# Reading a Binding Site One Substitution at a Time

How does a small helical protein hold on to a surface that is greasy in one place and charged in the next? The target is a STAS domain-containing protein from unclassified Streptomyces. Its site offers Leu54, Leu76, Pro79, Val80 and Met83 as nonpolar footing, but sets acidic Glu24 and Asp26 to one side and basic Arg82 to another. Loop backbone is exposed too, and it looks for hydrogen-bonding partners. A binder has to cover the greasy parts while matching the charges and polar groups around them.

Target sequence: MTTPLTVAPVRHADGAAGLAVAGEIDLSNSHLLASALDSISGPVRLDLTGVTYLDSAGLSVLFTHAERLDVSATPLIAPVLRMSGLTDLLSRPT

The binder is an 89-residue minibinder that meets this site mainly through its first two helices and the loop between them.

Starting binder sequence: MSEEEEEEEEALAEYLERAIEKARRLLEEGEEDEAEYVLENGYLILVKYIRRAFENKTMSPEEADRAAREIVRELEVLLREVERRKRRR

Modelled complex:
């Protein structure tokens, strides 16, 4: 059984491209996130606030696209990104 | 900021609990390779959690050992179950 994951395009008011992700990102489904990112040119706002699990499979995808990403994450997931060297991707709090 | 550090340590502990639960679900579903991957990632996060607690002086060596024992035991039980199931394949 495949782990459920949804990846949906988001259009921001300023025209910026975005993706909203919900579920668990693991080895079985990280390719869905990679495919969605490959389908978008240029900078992407990646909303991970609906993600409840993220491991090395998902981190590899983020690392591959790091130059393009601005990531929103929950307090559960943000420490994983920071410990993996991806702190610079995290959106600044307002 | 000690409050933010405590909140982050709590988040990592919650992450580890979720990883263990996910690995159990995967094993129940017969997904041994996926469960192994989740458990190995859990182990890496546990190591970083303990190292960070030592570096921030939030845990003594004895406290770190006690805090980690239940998580380590659970991870090892599940890793042994993964190995047992893979030998039967």
């Amino acid at each position: 059984m495949t782990t459920p994951l949804t990846v949906a395009p988001v259009r921001h008011a300023d025209g910026a491209a975005g993706l909203a992700v919900a579920g668990e990102i693991d080895l079985s489904n990280s390719h869905l996130l990679a495919s969605a990112l490959d389908s978008i040119s240029g900078p992407v706002r990646l909303d991970l606030t609906g993600v409840t699990y993220l491991d090395s499979a998902g981190l590899s995808v983020l690392f591959t696209h790091a130059e393009r990403l601005d990531v929103s994450a929950t307090p559960l997931i943000a420490p994983v990104l920071r410990m993996s060297g991806l702190t610079d991707l995290l959106s600044r709090p307002t | 900021m000690s409050e933010e550090e405590e909140e982050e340590e709590e988040a990592l502990a919650e992450y580890l609990e979720r990883a263990i639960e996910k690995a159990r679900r995967l094993l129940e579903e017969g997904e041994e390779d996926e469960a192994e991957y989740v458990l190995e990632n859990g182990y890496l996060i546990l190591v970083k959690y303990i190292r960070r607690a030592f570096e921030n002086k939030t845990m003594s060596p004895e406290e770190a050992d006690r805090a980690a024992r239940e998580i380590v035991r659970e991870l090892e039980v599940l890793l042994r179950e993964v190995e047992r199931r893979k030998r039967r394949r």

The structures and outcomes below are all computed by a structural model; they are plausible, but none has been measured. Each candidate is compared with the incumbent, the best design up to that point, and replaces it only if it is predicted to bind better. The starting binder is the first incumbent.

## 1. K22F with Y37N

Does pairing K22F with Y37N compromise binding relative to the incumbent? Yes, the prediction is a large loss, and the incumbent stays. In the incumbent, the binder's Lys22, on helix 1, forms salt bridges with target Glu24 and Asp26 and lies against Asp26 and Tyr53. Its Tyr37, on helix 2, covers Leu27, Asp55 and Ala57 and hydrogen-bonds to the backbone of Ala57. For the variant, the model finds no placement it trusts, so the new contacts cannot be read. Phenylalanine has no charge to offer the two acids, and asparagine is smaller than tyrosine and lacks its ring. Either change could hurt, and this pairing cannot divide the blame.

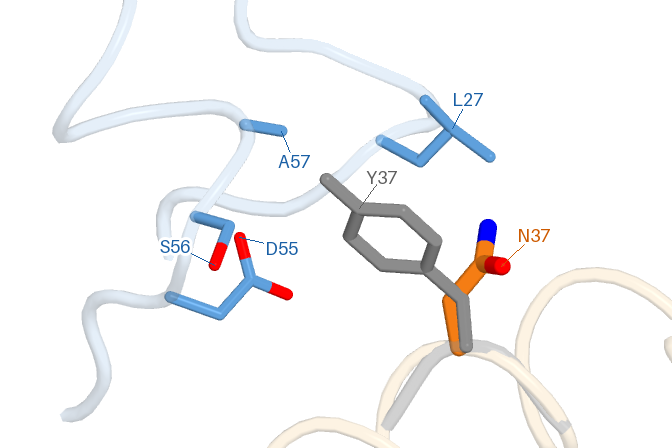
Close-up of Y37N, with the variant laid onto the earlier design's pose: old side chain gray, new one orange, and target residues Leu27, Asp55, Ser56 and Ala57 blue. The close-ups each come from a single predicted structure, whose polar contacts are dashed; a bond that most other predictions lack is treated as absent in the text.

## 2. E8N

What is the expected affinity change for the E8N variant? A large decrease, so the incumbent is kept. Glu8 sits on helix 1 of the binder, where it rests on target Pro79 and forms a salt bridge with Arg82. With asparagine there, the predicted docking becomes too uncertain to interpret. The likely reason is charge: asparagine is polar but neutral, so it cannot replace the ionic partner that Arg82 loses.

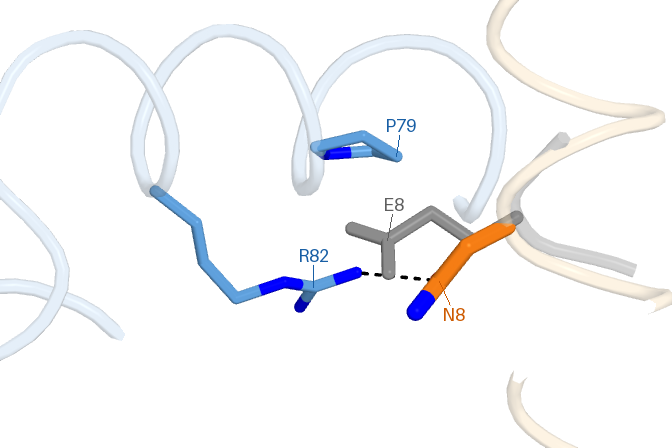
Close-up of E8N, with target residues Pro79 and Arg82.

## 3. R18N with I45T

Suppose R18N and I45T were introduced into the binder together. What would happen to its binding? It would probably weaken by a wide margin, and the incumbent remains in place. Arg18, on helix 1, lies along target Leu76, while Ile45, on helix 2, covers Met83. The variant's own contacts are unknown, because its modelled position is not reliable. Both replacements are shorter, and threonine is also more polar than isoleucine, so a loss of cover over the two nonpolar target residues is a reasonable inference. How much each substitution contributes is not clear from this candidate.

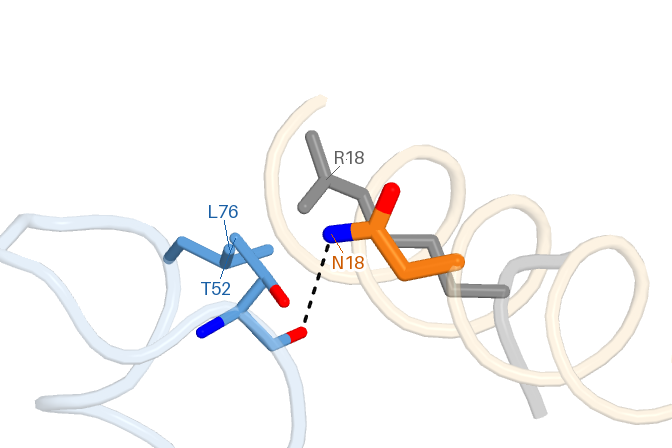
Close-up of R18N, with target residues Thr52 and Leu76.

## 4. R25K

Does R25K compromise binding relative to the incumbent? Yes, severely, according to the prediction, and the incumbent does not change. Arg25 is on helix 1 of the binder and forms a salt bridge with target Glu24. Lysine is also positively charged, so this looks like a mild exchange, yet the model loses confidence in how the variant docks. Perhaps Glu24 needs arginine's larger, flatter charged group and not simply a positive charge. With no readable contacts for Lys25, that stays an inference.

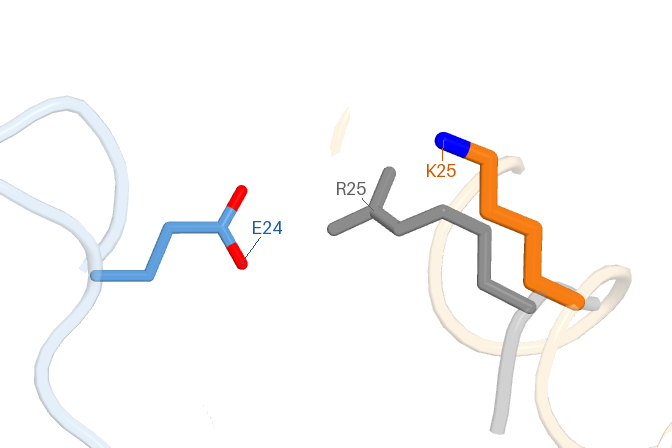
Close-up of R25K, with target residue Glu24.

## 5. R18N

What is the expected affinity change when R18N is made alone? A plain decrease, and the incumbent holds its place. This candidate isolates one half of an earlier pair. Arg18 of the binder loses its place against target Leu76, and again no dependable arrangement is predicted for the asparagine. The shorter side chain probably covers Leu76 less well. The loss is smaller than when I45T came along with it, which hints that the threonine did harm of its own.

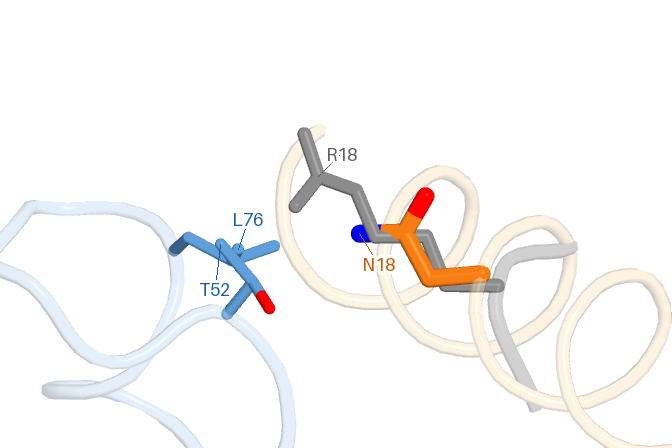
Close-up of R18N as a single substitution, with target residues Thr52 and Leu76.

## 6. E31I with Y37F

Suppose E31I and Y37F were introduced into the binder. What would happen to its binding? It would be expected to weaken, plainly though not drastically, so the incumbent stays. Glu31, in the loop between helices 1 and 2, hydrogen-bonds to the backbone of target Met1. Tyr37 covers Leu27, Asp55 and Ala57 and hydrogen-bonds to the backbone of Ala57. The variant's pose is too doubtful to show what replaces these contacts. Both new side chains are nonpolar and unable to make such hydrogen bonds, which may explain the loss. Phenylalanine does keep the aromatic ring, but the two effects cannot be separated here.

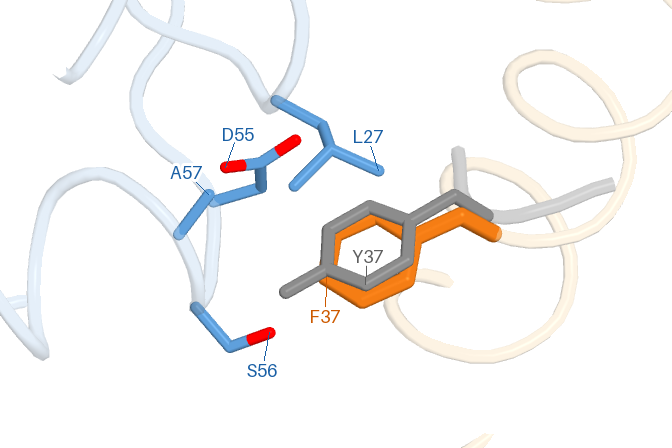
Close-up of Y37F, with target residues Leu27, Asp55, Ser56 and Ala57.

## 7. A11I

Does A11I compromise binding relative to the incumbent? Yes, the model predicts a large loss, and the incumbent is unchanged. Ala11, on helix 1 of the binder, has only slight contact with target Pro75, Leu76 and Pro79. A larger nonpolar side chain might seem suited to such neighbors, but the model cannot place this variant with confidence. One inference is size: isoleucine may be too bulky for a spot where the helix already runs close to the target.

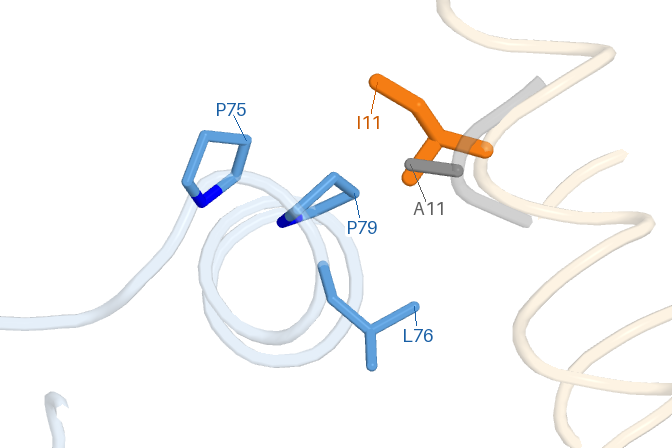
Close-up of A11I, with target residues Pro75, Leu76 and Pro79.

## 8. E29Q

What is the expected affinity change for the E29Q variant? An increase, clear enough to make this candidate the new incumbent. Glu29 lies near the end of helix 1 and only grazes target Met1; Gln29 has no lasting contact with the target at all. The contacts therefore do not explain the gain. The substitution does remove a negative charge from the binder, which could ease repulsion from a target that carries Glu24 and Asp26, but nothing in the model confirms this.

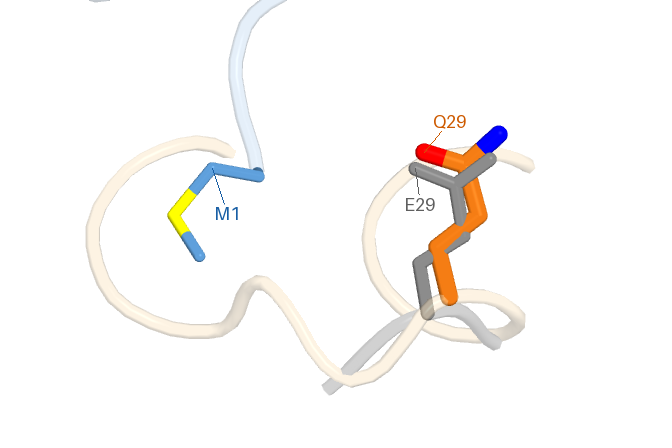
Close-up of E29Q, with target residue Met1.

## 9. E31R

Suppose E31R were introduced into the binder. What would happen to its binding? It would likely improve, and the substitution is carried forward in a new incumbent that already has Gln29. Glu31, in the loop, hydrogen-bonds to the backbone of target Met1 and rests against that residue. Arg31 gives up this hydrogen bond, stays against Met1 and gains a hydrogen bond to Thr3. The long arginine seems able to keep the nonpolar contact while reaching a new polar partner.

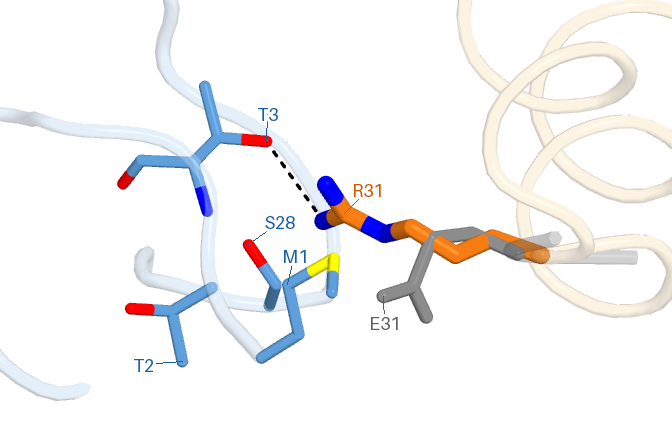
Close-up of E31R, with target residues Met1, Thr2, Thr3 and Ser28.

## 10. Y15F

Does Y15F compromise binding relative to the incumbent? Yes, a plain loss is predicted, and the incumbent stays. Tyr15, on helix 1, lies against target Tyr53 and Val80 and hydrogen-bonds to the backbone of Leu54. Phe15 keeps both neighbors and adds Leu76 and Ile77, but without a hydroxyl it cannot make the hydrogen bond. The extra nonpolar contact apparently does not make up for that missing polar one.

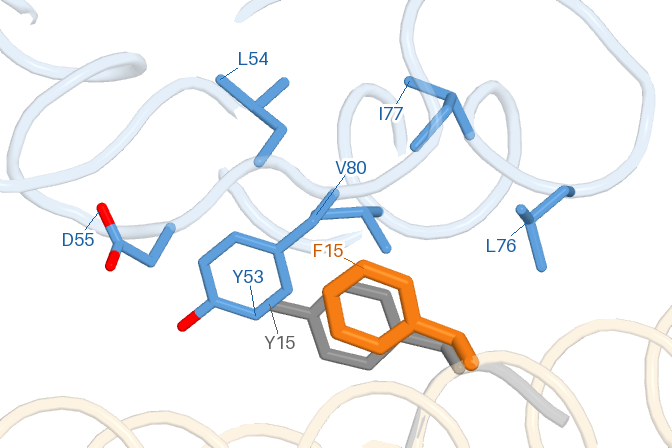
Close-up of Y15F, with target residues Tyr53, Leu54, Asp55, Leu76, Ile77 and Val80.

## 11. R25K with R31T

What is the expected affinity change when R25K and R31T are made together? A large decrease, leaving the incumbent as it was. Arg25 forms a salt bridge with target Glu24, and Arg31 touches Met1 and hydrogen-bonds to Thr3. The model does not commit to a pose for the variant. R25K alone was also predicted to be very harmful, so it may account for much of this loss. Threonine is shorter than arginine and uncharged, but its own share cannot be judged.

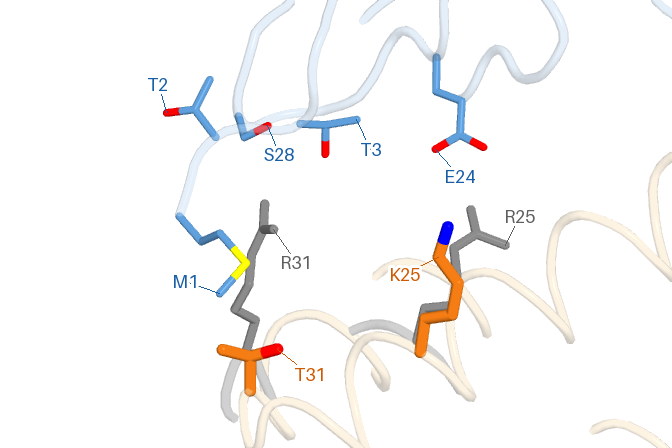
Close-up of R31T and R25K, with target residues Met1, Thr2, Thr3, Glu24 and Ser28.

## 12. Y49M

Suppose Y49M were introduced into the binder. What would happen to its binding? It would probably weaken, by a plain margin, so the incumbent remains. Tyr49, on helix 2, covers target Met83; Met49 still does, and reaches Val80 as well. Elsewhere, the binder's Ala11 now meets Pro79 and Ile45 meets Asp55, but Glu8 loses its contact with Pro79, Tyr15 its contact with Tyr53, and Arg31 its hydrogen bond to Thr3. The local gain seems to be outweighed by these losses farther away.

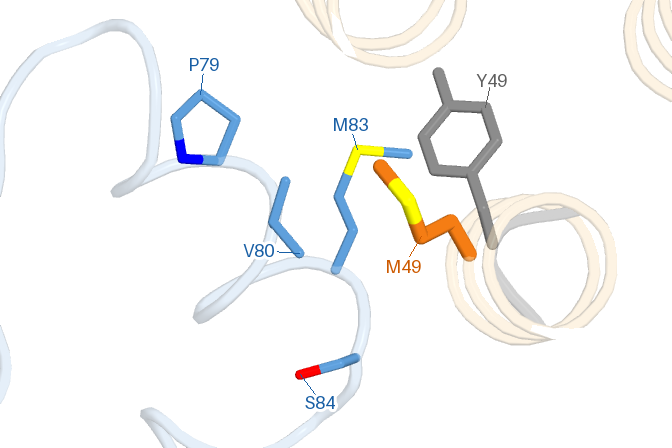
Close-up of Y49M, with the old binder laid onto the new pose and target residues Pro79, Val80, Met83 and Ser84.

## 13. R52E with A68S

Does combining R52E with A68S compromise binding relative to the incumbent? No, it is a predicted improvement, and both substitutions are carried forward. Arg52, on helix 2, rests on target Met83 and hydrogen-bonds to its backbone. Glu52 exchanges those contacts for a salt bridge with Arg82, and the binder's Ile45 now also covers Val80. Residue 68, on helix 3, has no lasting target contact as alanine or as serine. Opposite charges at Glu52 and Arg82 offer a sensible reason for the gain, though the pairing leaves the serine's effect untested.

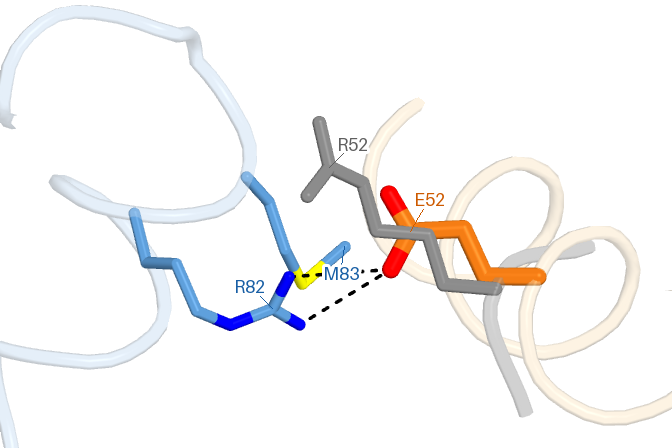
Close-up of R52E, with target residues Arg82 and Met83.

## 14. R31E

What is the expected affinity change for the R31E variant? A plain decrease, so the incumbent keeps its arginine. Arg31 covers target Met1 and Thr2 and hydrogen-bonds to Thr3. Glu31 keeps none of that and hydrogen-bonds to the backbone of Met1 instead. The change also moves the binder's Glu34 away from the like charge of target Asp26, but that relief is evidently not enough. Arginine's broader contact is the likely advantage.

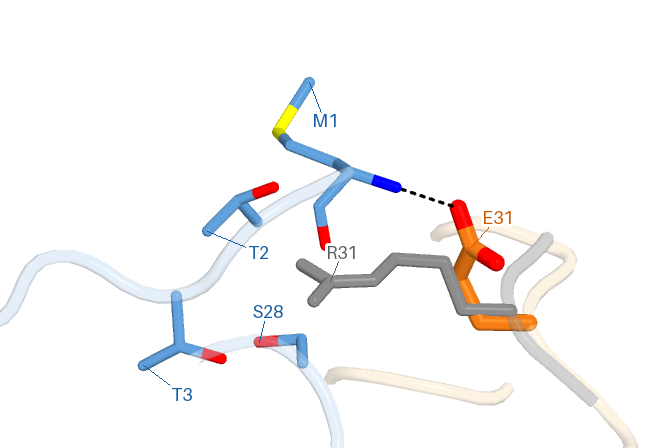
Close-up of R31E, with target residues Met1, Thr2, Thr3 and Ser28.

## 15. N41F

Suppose N41F were introduced into the binder. What would happen to its binding? A plain weakening is expected, and the incumbent stands. Asn41, on helix 2, lies against target Asp55 and hydrogen-bonds to Ser56. Phe41 touches Asp55, Ser56, Leu59 and Val80, but cannot make the hydrogen bond. Tyr37 picks up one to Ser56, while Arg31 loses its contact with Thr2 and Ile45 its contact with Val80. A large nonpolar ring is probably a poor match for the polar side chains here.

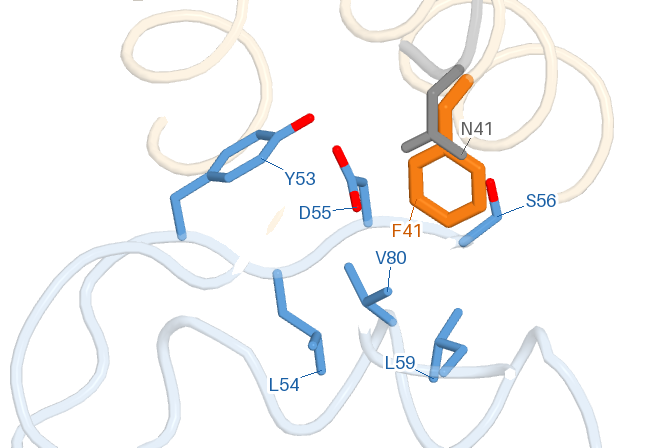
Close-up of N41F, with target residues Tyr53, Leu54, Asp55, Ser56, Leu59 and Val80.

## 16. Y15F with K48L

Does joining Y15F to K48L compromise binding relative to the incumbent? No, the prediction is roughly a match, so the incumbent is retained. Phe15 again loses the hydrogen bond to the backbone of target Leu54 while gaining Leu76 and Ile77. Lys48, on helix 2, rests on Met83 and hydrogen-bonds to its backbone; Leu48 has no steady contact. The contacts do not explain why this pair holds level when Y15F alone was predicted to weaken binding. K48L may offset the loss, but it was not tested by itself.

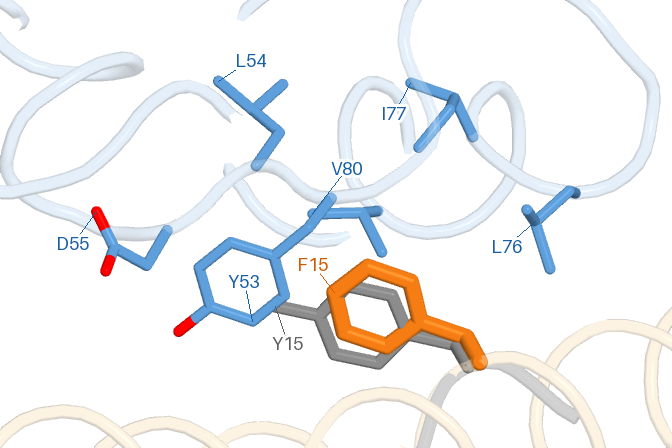
Close-up of Y15F, with target residues Tyr53, Leu54, Asp55, Leu76, Ile77 and Val80.

## The design that remains

The overall best is the incumbent from candidate 13. It differs from the starting binder by E29Q, E31R, R52E and A68S, and is predicted to bind far better, with a confidently modelled interface.

Final binder sequence: MSEEEEEEEEALAEYLERAIEKARRLLEQGREDEAEYVLENGYLILVKYIREAFENKTMSPEEADRASREIVRELEVLLREVERRKRRR

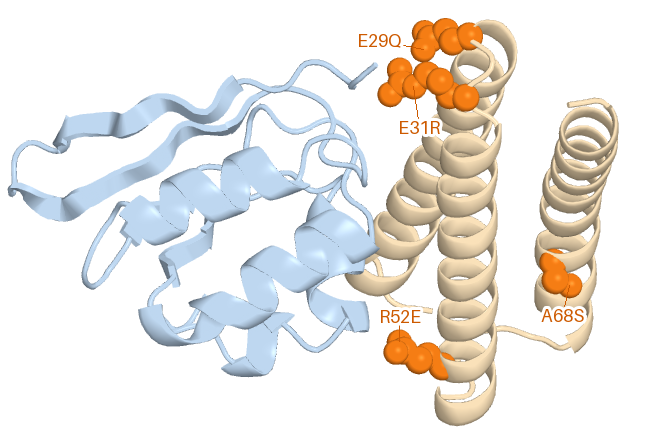
The whole final complex, target pale blue and binder pale orange, with the side chains that differ from the start as orange spheres.

## What this target wants from a binder

The predictions favor matching each charged patch with its opposite. Near target Arg82, they favor acids at binder positions 8 and 52, though the case for Glu52 rests on a paired change. Near Glu24, they favor arginine at position 25, where even lysine is predicted to be costly. Lys22 faces Glu24 and Asp26 and looks worth keeping, but it was only changed together with Tyr37.

At position 31, a long arginine that reaches Met1, Thr2 and Thr3 is preferred to glutamate. Removing the negative charge at position 29 is also favored, for reasons the contacts leave open.

Over the nonpolar surface, the predictions favor arginine at position 18 against Leu76 and tyrosine at position 49 against Met83. Ile45 is probably useful near Met83 and Val80, and position 11 should stay small. Tyrosine is the safer choice at position 15, where it combines a ring with a hydrogen bond, although phenylalanine held level when paired with K48L. Tyr37 looks similar in kind, but was never tested alone. Asparagine suits position 41, beside Asp55 and Ser56.

What to avoid, then, is adding greasy bulk simply because the neighborhood is greasy, or giving up a charge pair or hydrogen bond without a replacement. Leu12, Glu14 and Val38 also touch the target, but no substitution tested them, so their importance remains open.